Design review of an antibody Fv against CmtR

The target was CmtR, a helix-turn-helix transcriptional regulator from Micrococcales, or possibly one domain of it. The site lay mainly on helices and adjoining strands, mixing small hydrophobic side chains with charged ones.

Target sequence: MTTGTLVPVFAALGDETRWSILAALGEGDASASALAGRLPVTRQAIMKHLAVLQEVGLVESERVGREVRYRVIGAQLSDAARRLDAIGAEWDRRLAAIKQIAEGL

Starting Fv: VH: EVQLVQSGAEVKKPGASVKVSCKASGYINIYQYMHWVRQAPGQGLEWIGGIRPYNGKTYYRRKFQGRVTMTADTSTSTVYMELSSLRSEDTAVYYCARLSGLPVGGLPPKSYWGQGTLVTVSS VL: DVQVTQSPSSLSASVGDRVTITCRSSQSLEYSDGMISLSWYLHKPGKAPQLLIYDVSSRASGVPDRFSGSGSGTDFTLTISSLQPEDFATYYCLQYWIHTYTFGQGTKVEIK

Predicted structure:
Amino acid sequence: MTTGTLVPVFAALGDETRWSILAALGEGDASASALAGRLPVTRQAIMKHLAVLQEVGLVESERVGREVRYRVIGAQLSDAARRLDAIGAEWDRRLAAIKQIAEGL
Amino acid sequence: EVQLVQSGAEVKKPGASVKVSCKASGYINIYQYMHWVRQAPGQGLEWIGGIRPYNGKTYYRRKFQGRVTMTADTSTSTVYMELSSLRSEDTAVYYCARLSGLPVGGLPPKSYWGQGTLVTVSS
Amino acid sequence: DVQVTQSPSSLSASVGDRVTITCRSSQSLEYSDGMISLSWYLHKPGKAPQLLIYDVSSRASGVPDRFSGSGSGTDFTLTISSLQPEDFATYYCLQYWIHTYTFGQGTKVEIK
């Protein structure tokens, strides 16, 4: 249910360049041109990565004067992290139950 | 799977306002935009605008700015579009839609459309 | 706002015909302001629009391979290689340009 909704978000996160972009945006909102000055990636590649991140709701953009600036939607990242944590906690409970069965508890 | 269910048909007089609702019957990503599109009789599809439910951010097509207001209620998974100062040329079927044009991680995009809401503006 | 123009606005064709529809946008590719993406939709009266082609040339799930898309820059093409009875409909290109979507005027494909 909620896990299926997360698949596009995690697919978008599954790229080293997109992680580098997110890290850079975590230091401050930036344009594609500004990111190209900081990362070893062409501006066109950065714009394609930003479009993917925006499509899934990990970044948003706004026109500021003549440029487009991007920022991370931190709430989406926090929601994704909480959902992963819940999955991990459920498996910890299952593993604890399996251990009890194996030990004759 | 998400279904978008819209409010029922409306008949309005010129100068009135109409508010159409669109409710998602499953989980939707509130960080993505929900869009509104209309089709007047004998005309093509026309994008009106979109709203990001998470923070209420909106973008409207220029010709609707000043007449359209989109709102969202994330607790009920519902978005709304209100069109004011109605004219006869606003008679149309109004759709809410989750538009998508990009693959993510090799997955083809999914788009979802409501069933449409007929708004008739007649004197 | 970006403007897109489809051509032709309508056409008559027979089952088995090859059909070509073009879409031209008013805006060239400018990556400094964001990404341009182009899709093709099929729409029949009384039904919701159906996505056919996304990202210029990729077929959506369940779309037959007789549908193909191509193009670059400001000029894009939808081709139906062998028209079938279910293909008589109105076709739209849809272009994304930073926060906005623009539909072409539509191309009505009618039976001859």

Numbering runs sequentially along each chain. Binder residues are marked VH or VL, and unmarked residues belong to CmtR. Initially, VH covered the surface around E55, V56 and I73, while VL reached Q54, S61 and V68. Binding was never measured, and all structures and outcomes were computed. Each step modified the best design so far, called the reference.

1. The mutations were VH L to M at position 102, VL S to I at position 32 and VL Y to N at position 96. VH L102 had packed against A51 and E55, VL S32 grazed R43 and M47, and VL Y96 hydrogen-bonded to Q54. Predicted affinity fell. No reliable pose emerged to show why.

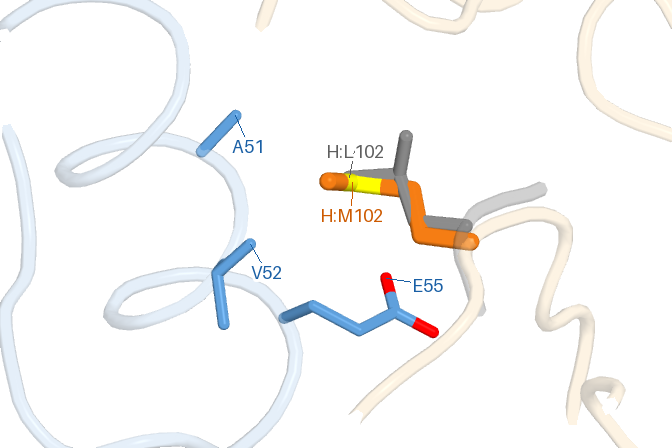
VH L to M at position 102, with the old side chain gray, the new one orange, and target A51, V52 and E55 blue. These views use one predicted model apiece and draw its polar contacts as dashes; a bond that most other predictions lack is treated as absent in the text.

2. This step combined VH K to S at position 57, VH L to I at position 102 and VL D to L at position 33. VH K57 had brushed S61 and E62, VH L102 rested on A51 and E55, and VL D33 grazed M47 and V68. Predicted affinity held about level, and the reference stayed. Isoleucine added V52, serine made no lasting contact, and leucine skimmed R63.

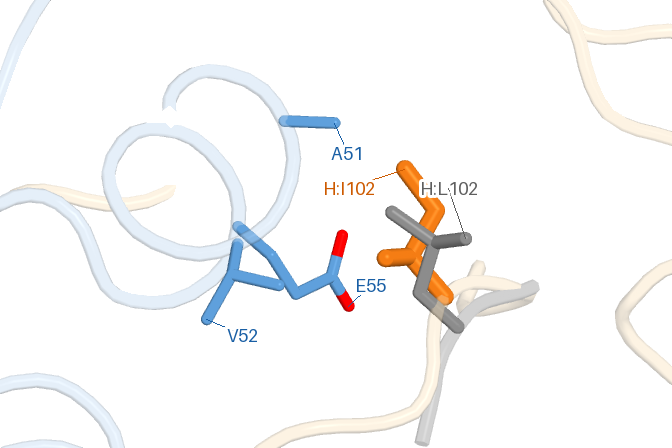
VH L to I at position 102, beside target A51, V52 and E55.

3. VH took Y to S at position 27 and Q to D at position 32. The tyrosine had contacted T5 and R83; the glutamine had touched V56 and hydrogen-bonded to the E55 backbone. Predicted affinity dropped sharply, leaving the pose uncertain. Lost aromatic packing or repulsion between aspartate and E55 could have contributed.

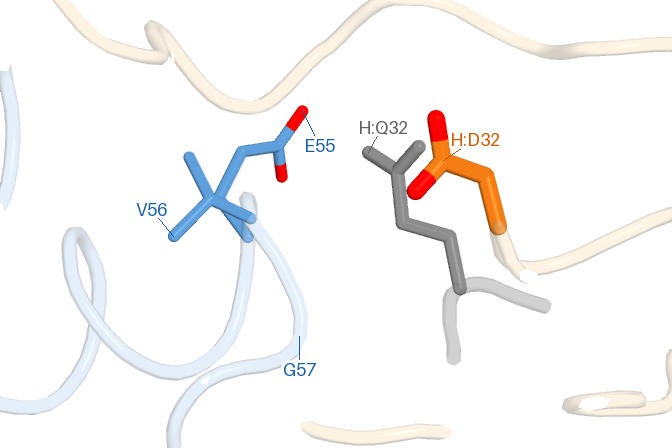
VH Q to D at position 32, overlaid on the earlier pose with target E55, V56 and G57.

4. VH L to V at position 102 accompanied VL Y to W at position 31. The leucine had lain against A51 and E55, and the tyrosine had just reached Q44. The pair came out ahead in the prediction and became the reference. Valine added V52, tryptophan had no persistent contact, and VH Q32 and VH N55 released V56 and E60, respectively. A compact side chain may suit this helix face, but neither mutation was isolated.

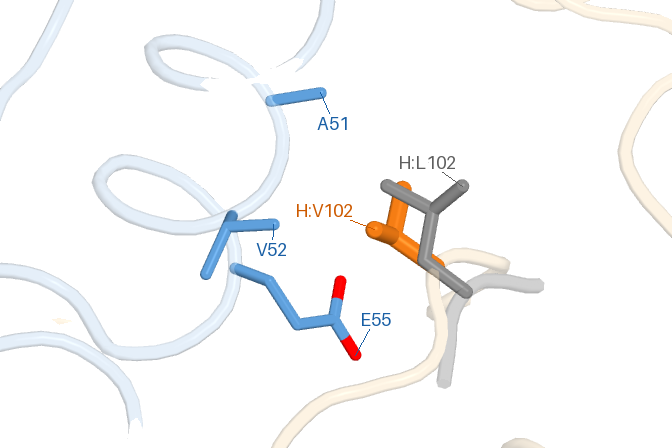
VH L to V at position 102, against target A51, V52 and E55.

5. The mutations were VH Y to F at position 31 and VL I to L at position 98. The tyrosine had covered G57, I73, A75, Q76 and D79, hydrogen-bonding to D79 and the A75 backbone; the isoleucine touched V68. Predicted affinity decreased greatly. Phenylalanine kept the packing without those hydrogen bonds, and leucine lost V68. Either loss may have mattered.

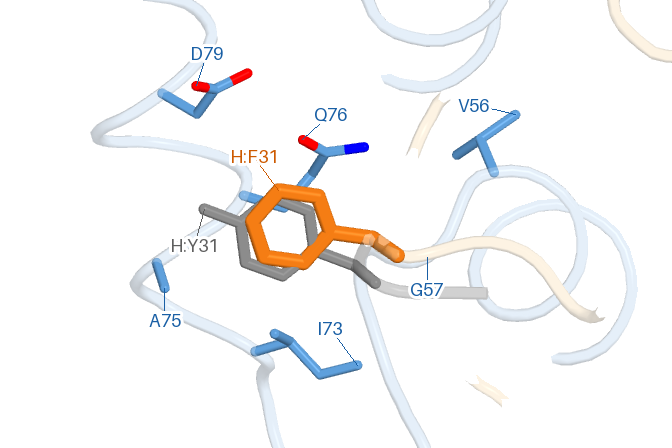
VH Y to F at position 31, among target G57, I73, A75, Q76 and D79.

6. VH N to S at position 29 replaced a residue hydrogen-bonded to Q76 and the V56 backbone. This was predicted to weaken binding. Serine only brushed Q76, probably being too short to bridge these partners.

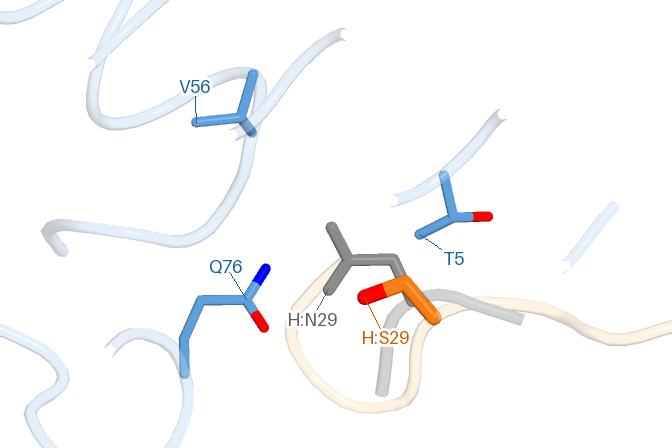
VH N to S at position 29, near target T5, V56 and Q76.

7. This step joined VH Y to D at position 31, VH R to G at position 52 and VL G to D at position 34. The tyrosine had occupied the patch around I73 and D79, the arginine salt-bridged E60, and the glycine skimmed M47, V68 and Y70. The variant came out far behind in the prediction, without a dependable pose. Adding acid near D79 and removing the partner of E60 plausibly spoiled the charge match.

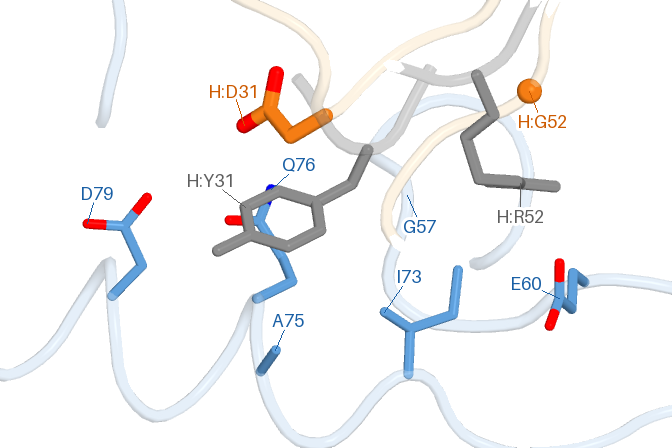
VH Y to D at position 31 and R to G at position 52, overlaid on the earlier pose with target E60, I73 and D79.

8. The mutations were VH Q to Y at position 32, VH N to A at position 55 and VL D to V at position 33. VH Q32 had bonded to the E55 backbone, and VH N55 grazed E60 and R71. In this reference, VL D33 salt-bridged R43 and hydrogen-bonded to S31, S33 and Y70. Predicted affinity fell steeply, and no trustworthy pose remained. Losing the aspartate's polar network or crowding E55 with a ring could explain it.

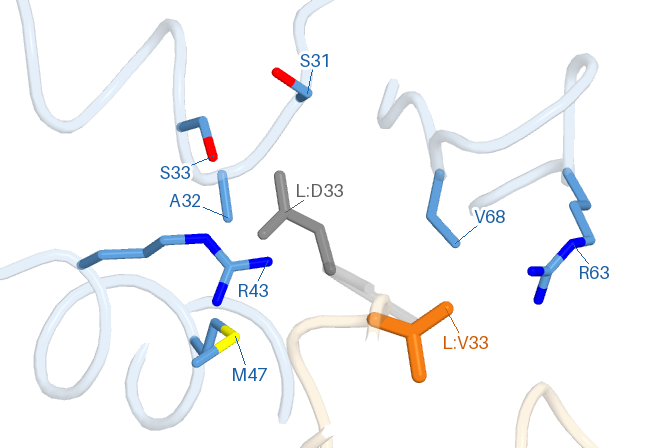
VL D to V at position 33, near target S31, A32, S33 and R43.

9. VH Q to N at position 32 shortened the amide side chain that bonded to the E55 backbone. Predicted affinity decreased sharply. The Fv could not be placed reliably, but the cost of removing one methylene suggested that reach mattered here.

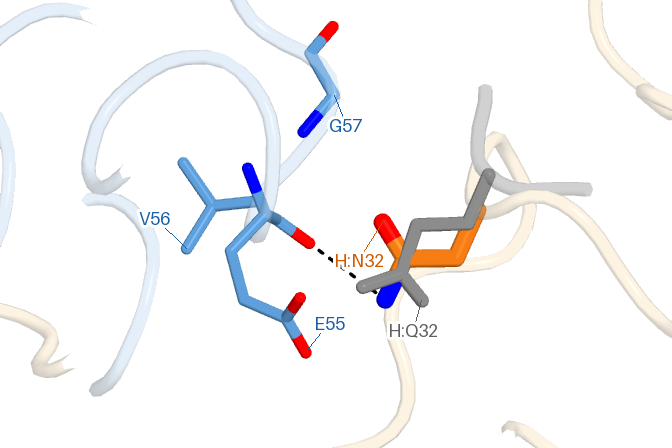
VH Q to N at position 32, beside target E55, V56 and G57.

10. VH V to K at position 104 changed a residue nestled among P8, A11, A12, V52, E55 and V56. It was predicted to weaken binding greatly, and the pose was unresolved. This largely nonpolar hollow probably could not accommodate a long, charged side chain, despite nearby E55.

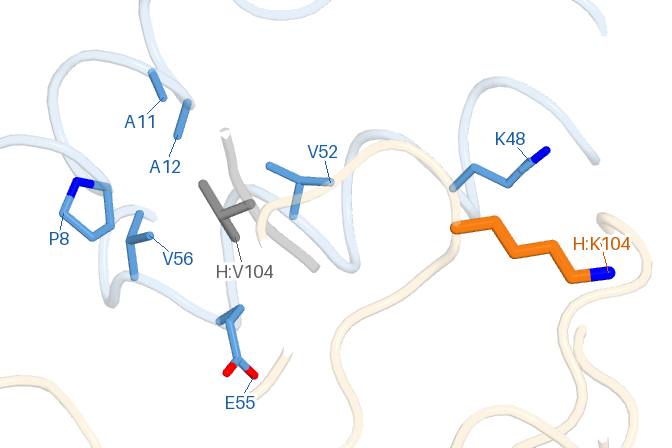
VH V to K at position 104, overlaid on the earlier pose with target P8, A11, A12, V52 and V56.

11. VH Y to M at position 31 came with VL M to V at position 35 and VL I to D at position 98. The tyrosine had engaged the I73 and D79 patch, the methionine spanned M47, L50, A51, Q54 and Y70, and the isoleucine met V68. Predicted affinity fell heavily. With no credible pose, lost packing at any of these sites remained a possible cause.

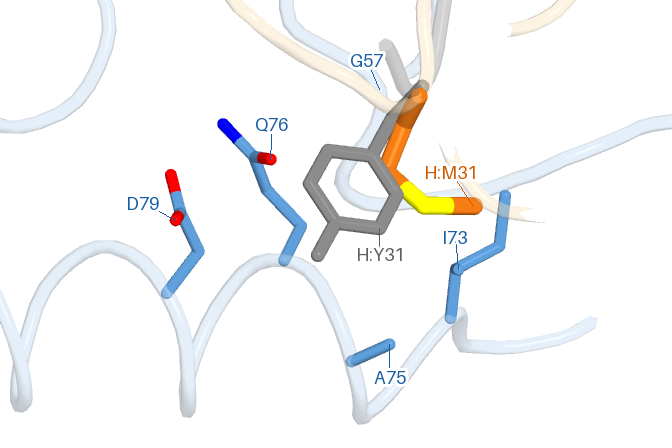
VH Y to M at position 31, among target G57, I73, A75, Q76 and D79.

12. VH Q to R at position 32 replaced the glutamine bonded to the E55 backbone. Predicted affinity rose, and the variant became the reference. Arginine kept that bond, packed against E55 and V56, and salt-bridged E55, while the VH G101 backbone also bonded to E55. Length and positive charge likely let it serve both backbone and carboxylate.

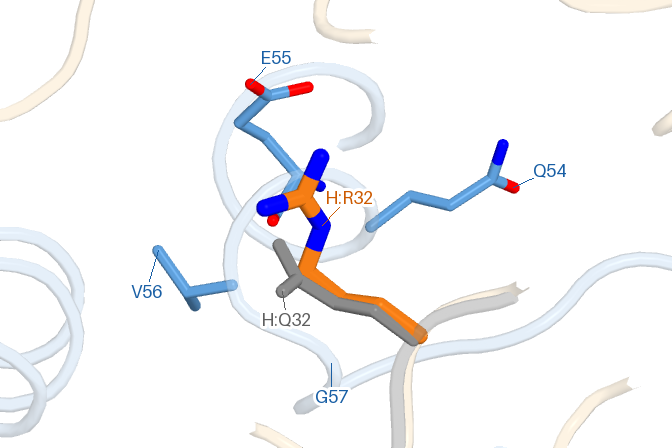
VH Q to R at position 32, with target Q54, E55, V56 and G57.

13. VH L to I at position 107 altered a residue that had initially touched V7 but now lacked a stable contact. Predicted affinity was essentially unchanged, so the reference stood. Isoleucine also stayed clear of the target, which probably explained the tolerance.

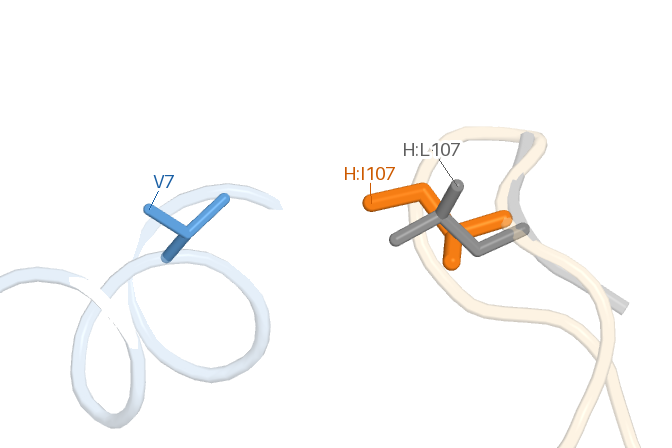
VH L to I at position 107, with target V7.

14. The mutations were VH G to M at position 101, VH L to I at position 107 and VL H to N at position 99. The glycine's backbone had bonded to E55, the leucine had no regular partner, and the histidine bonded to the side chain and backbone of S61. Predicted affinity increased, and all three entered the reference. Methionine retained the E55 bond, isoleucine remained unengaged, and asparagine kept only the S61 backbone bond. These contacts did not explain the gain.

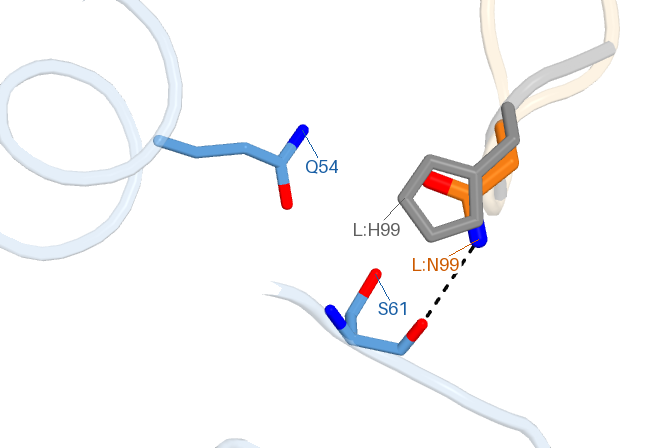
VL H to N at position 99, near target Q54 and S61.

15. VH V to L at position 102 was paired with VL N to Q at position 99. Valine had rested on A51 and E55, and asparagine bonded to the S61 backbone. The pair came out behind in the prediction. Leucine kept the same partners, glutamine switched to the S61 side chain, and VH R32 lost its packing against E55. Either longer residue may have disturbed the fit.

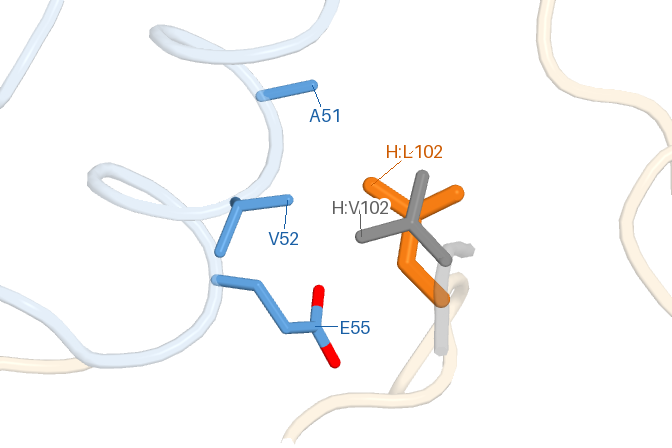
VH V to L at position 102, beside target A51, V52 and E55.

16. VH V to L at position 102 was combined with VL I to G at position 98. Valine had contacted A51 and E55, and isoleucine V68. Predicted affinity decreased. Leucine held only A51, while glycine left V68 and grazed R63. Reduced packing at either position was a plausible cause.

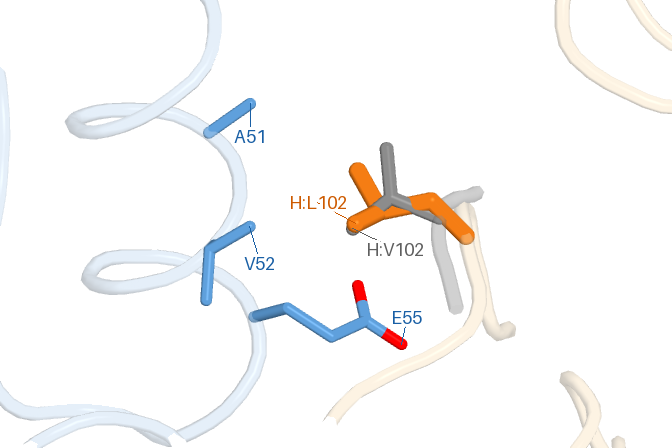
VH V to L at position 102, with target A51, V52 and E55.

17. VH Y to T at position 31 replaced the residue that covered G57, I73, A75 and Q76 and hydrogen-bonded to D79. Predicted affinity fell. Threonine bonded to the G57 backbone but lost A75 and D79, apparently being too small to span the patch.

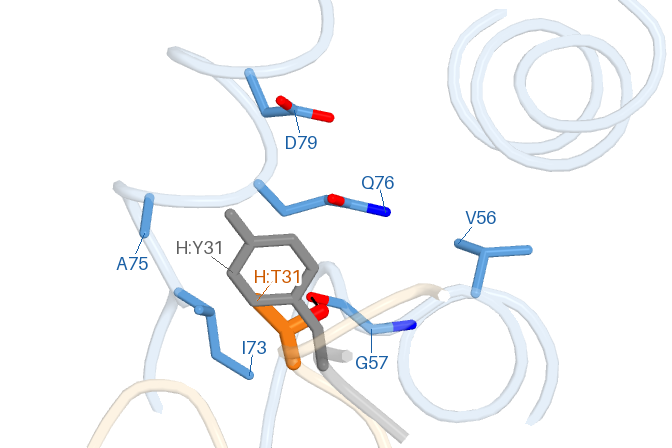
VH Y to T at position 31, among target G57, I73, A75, Q76 and D79.

18. VH Y to N at position 31 exchanged the same ring and its D79 bond for an amide. The mutation was predicted to weaken binding. Asparagine touched I73 and hydrogen-bonded to Q76, which seemingly could not compensate for losing G57, A75 and D79.

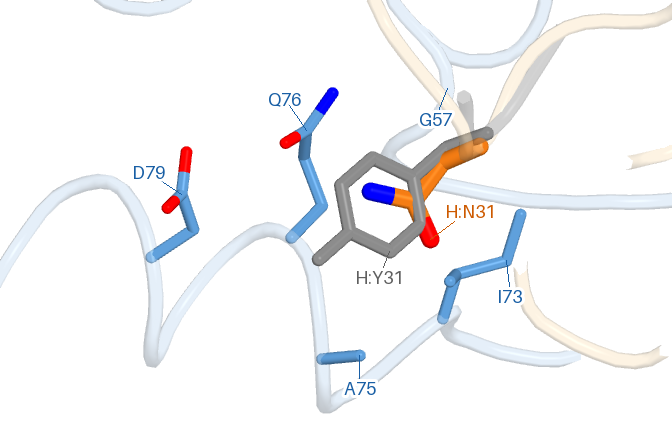
VH Y to N at position 31, near target G57, I73, A75, Q76 and D79.

The best design was the reference from step 14, which came out far ahead of the start in the prediction and had a confidently modelled interface. Its new residues were VH R32, VH M101, VH V102, VH I107, VL W31 and VL N99.

Final Fv: VH: EVQLVQSGAEVKKPGASVKVSCKASGYINIYRYMHWVRQAPGQGLEWIGGIRPYNGKTYYRRKFQGRVTMTADTSTSTVYMELSSLRSEDTAVYYCARLSMVPVGGIPPKSYWGQGTLVTVSS VL: DVQVTQSPSSLSASVGDRVTITCRSSQSLEWSDGMISLSWYLHKPGKAPQLLIYDVSSRASGVPDRFSGSGSGTDFTLTISSLQPEDFATYYCLQYWINTYTFGQGTKVEIK

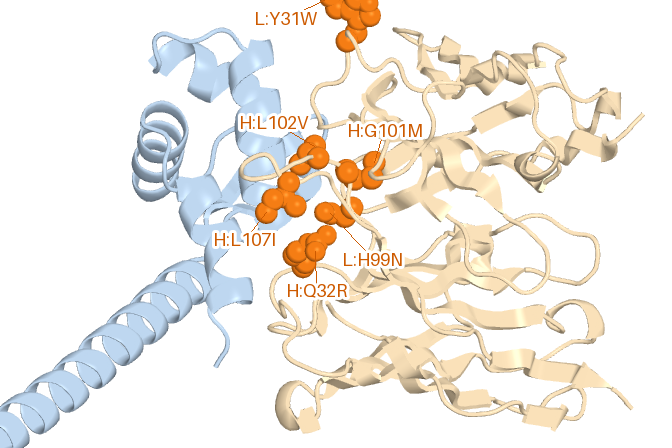
The final complex, with the target pale blue, the binder pale orange and side chains differing from the start as orange spheres.

The predictions most clearly favored a long, positive side chain at VH 32 to engage E55, and tyrosine at VH 31 to cover the I73 patch while reaching D79. They also preferred asparagine to serine at VH 29, and nonpolar valine to lysine in the hollow at VH 104. Evidence from combined mutations more tentatively supported compact VH V102, hydrophobic VL M35 and VL I98, hydrogen-bonding VH Y27 and VL Y96, and the charge pairs of VH R52 with E60 and VL D33 with R43. The predictions argued against shortening the polar side chains that reached the target backbone, shrinking VH Y31, or placing charge in the hollow, and less certainly against setting acids beside E55 or D79.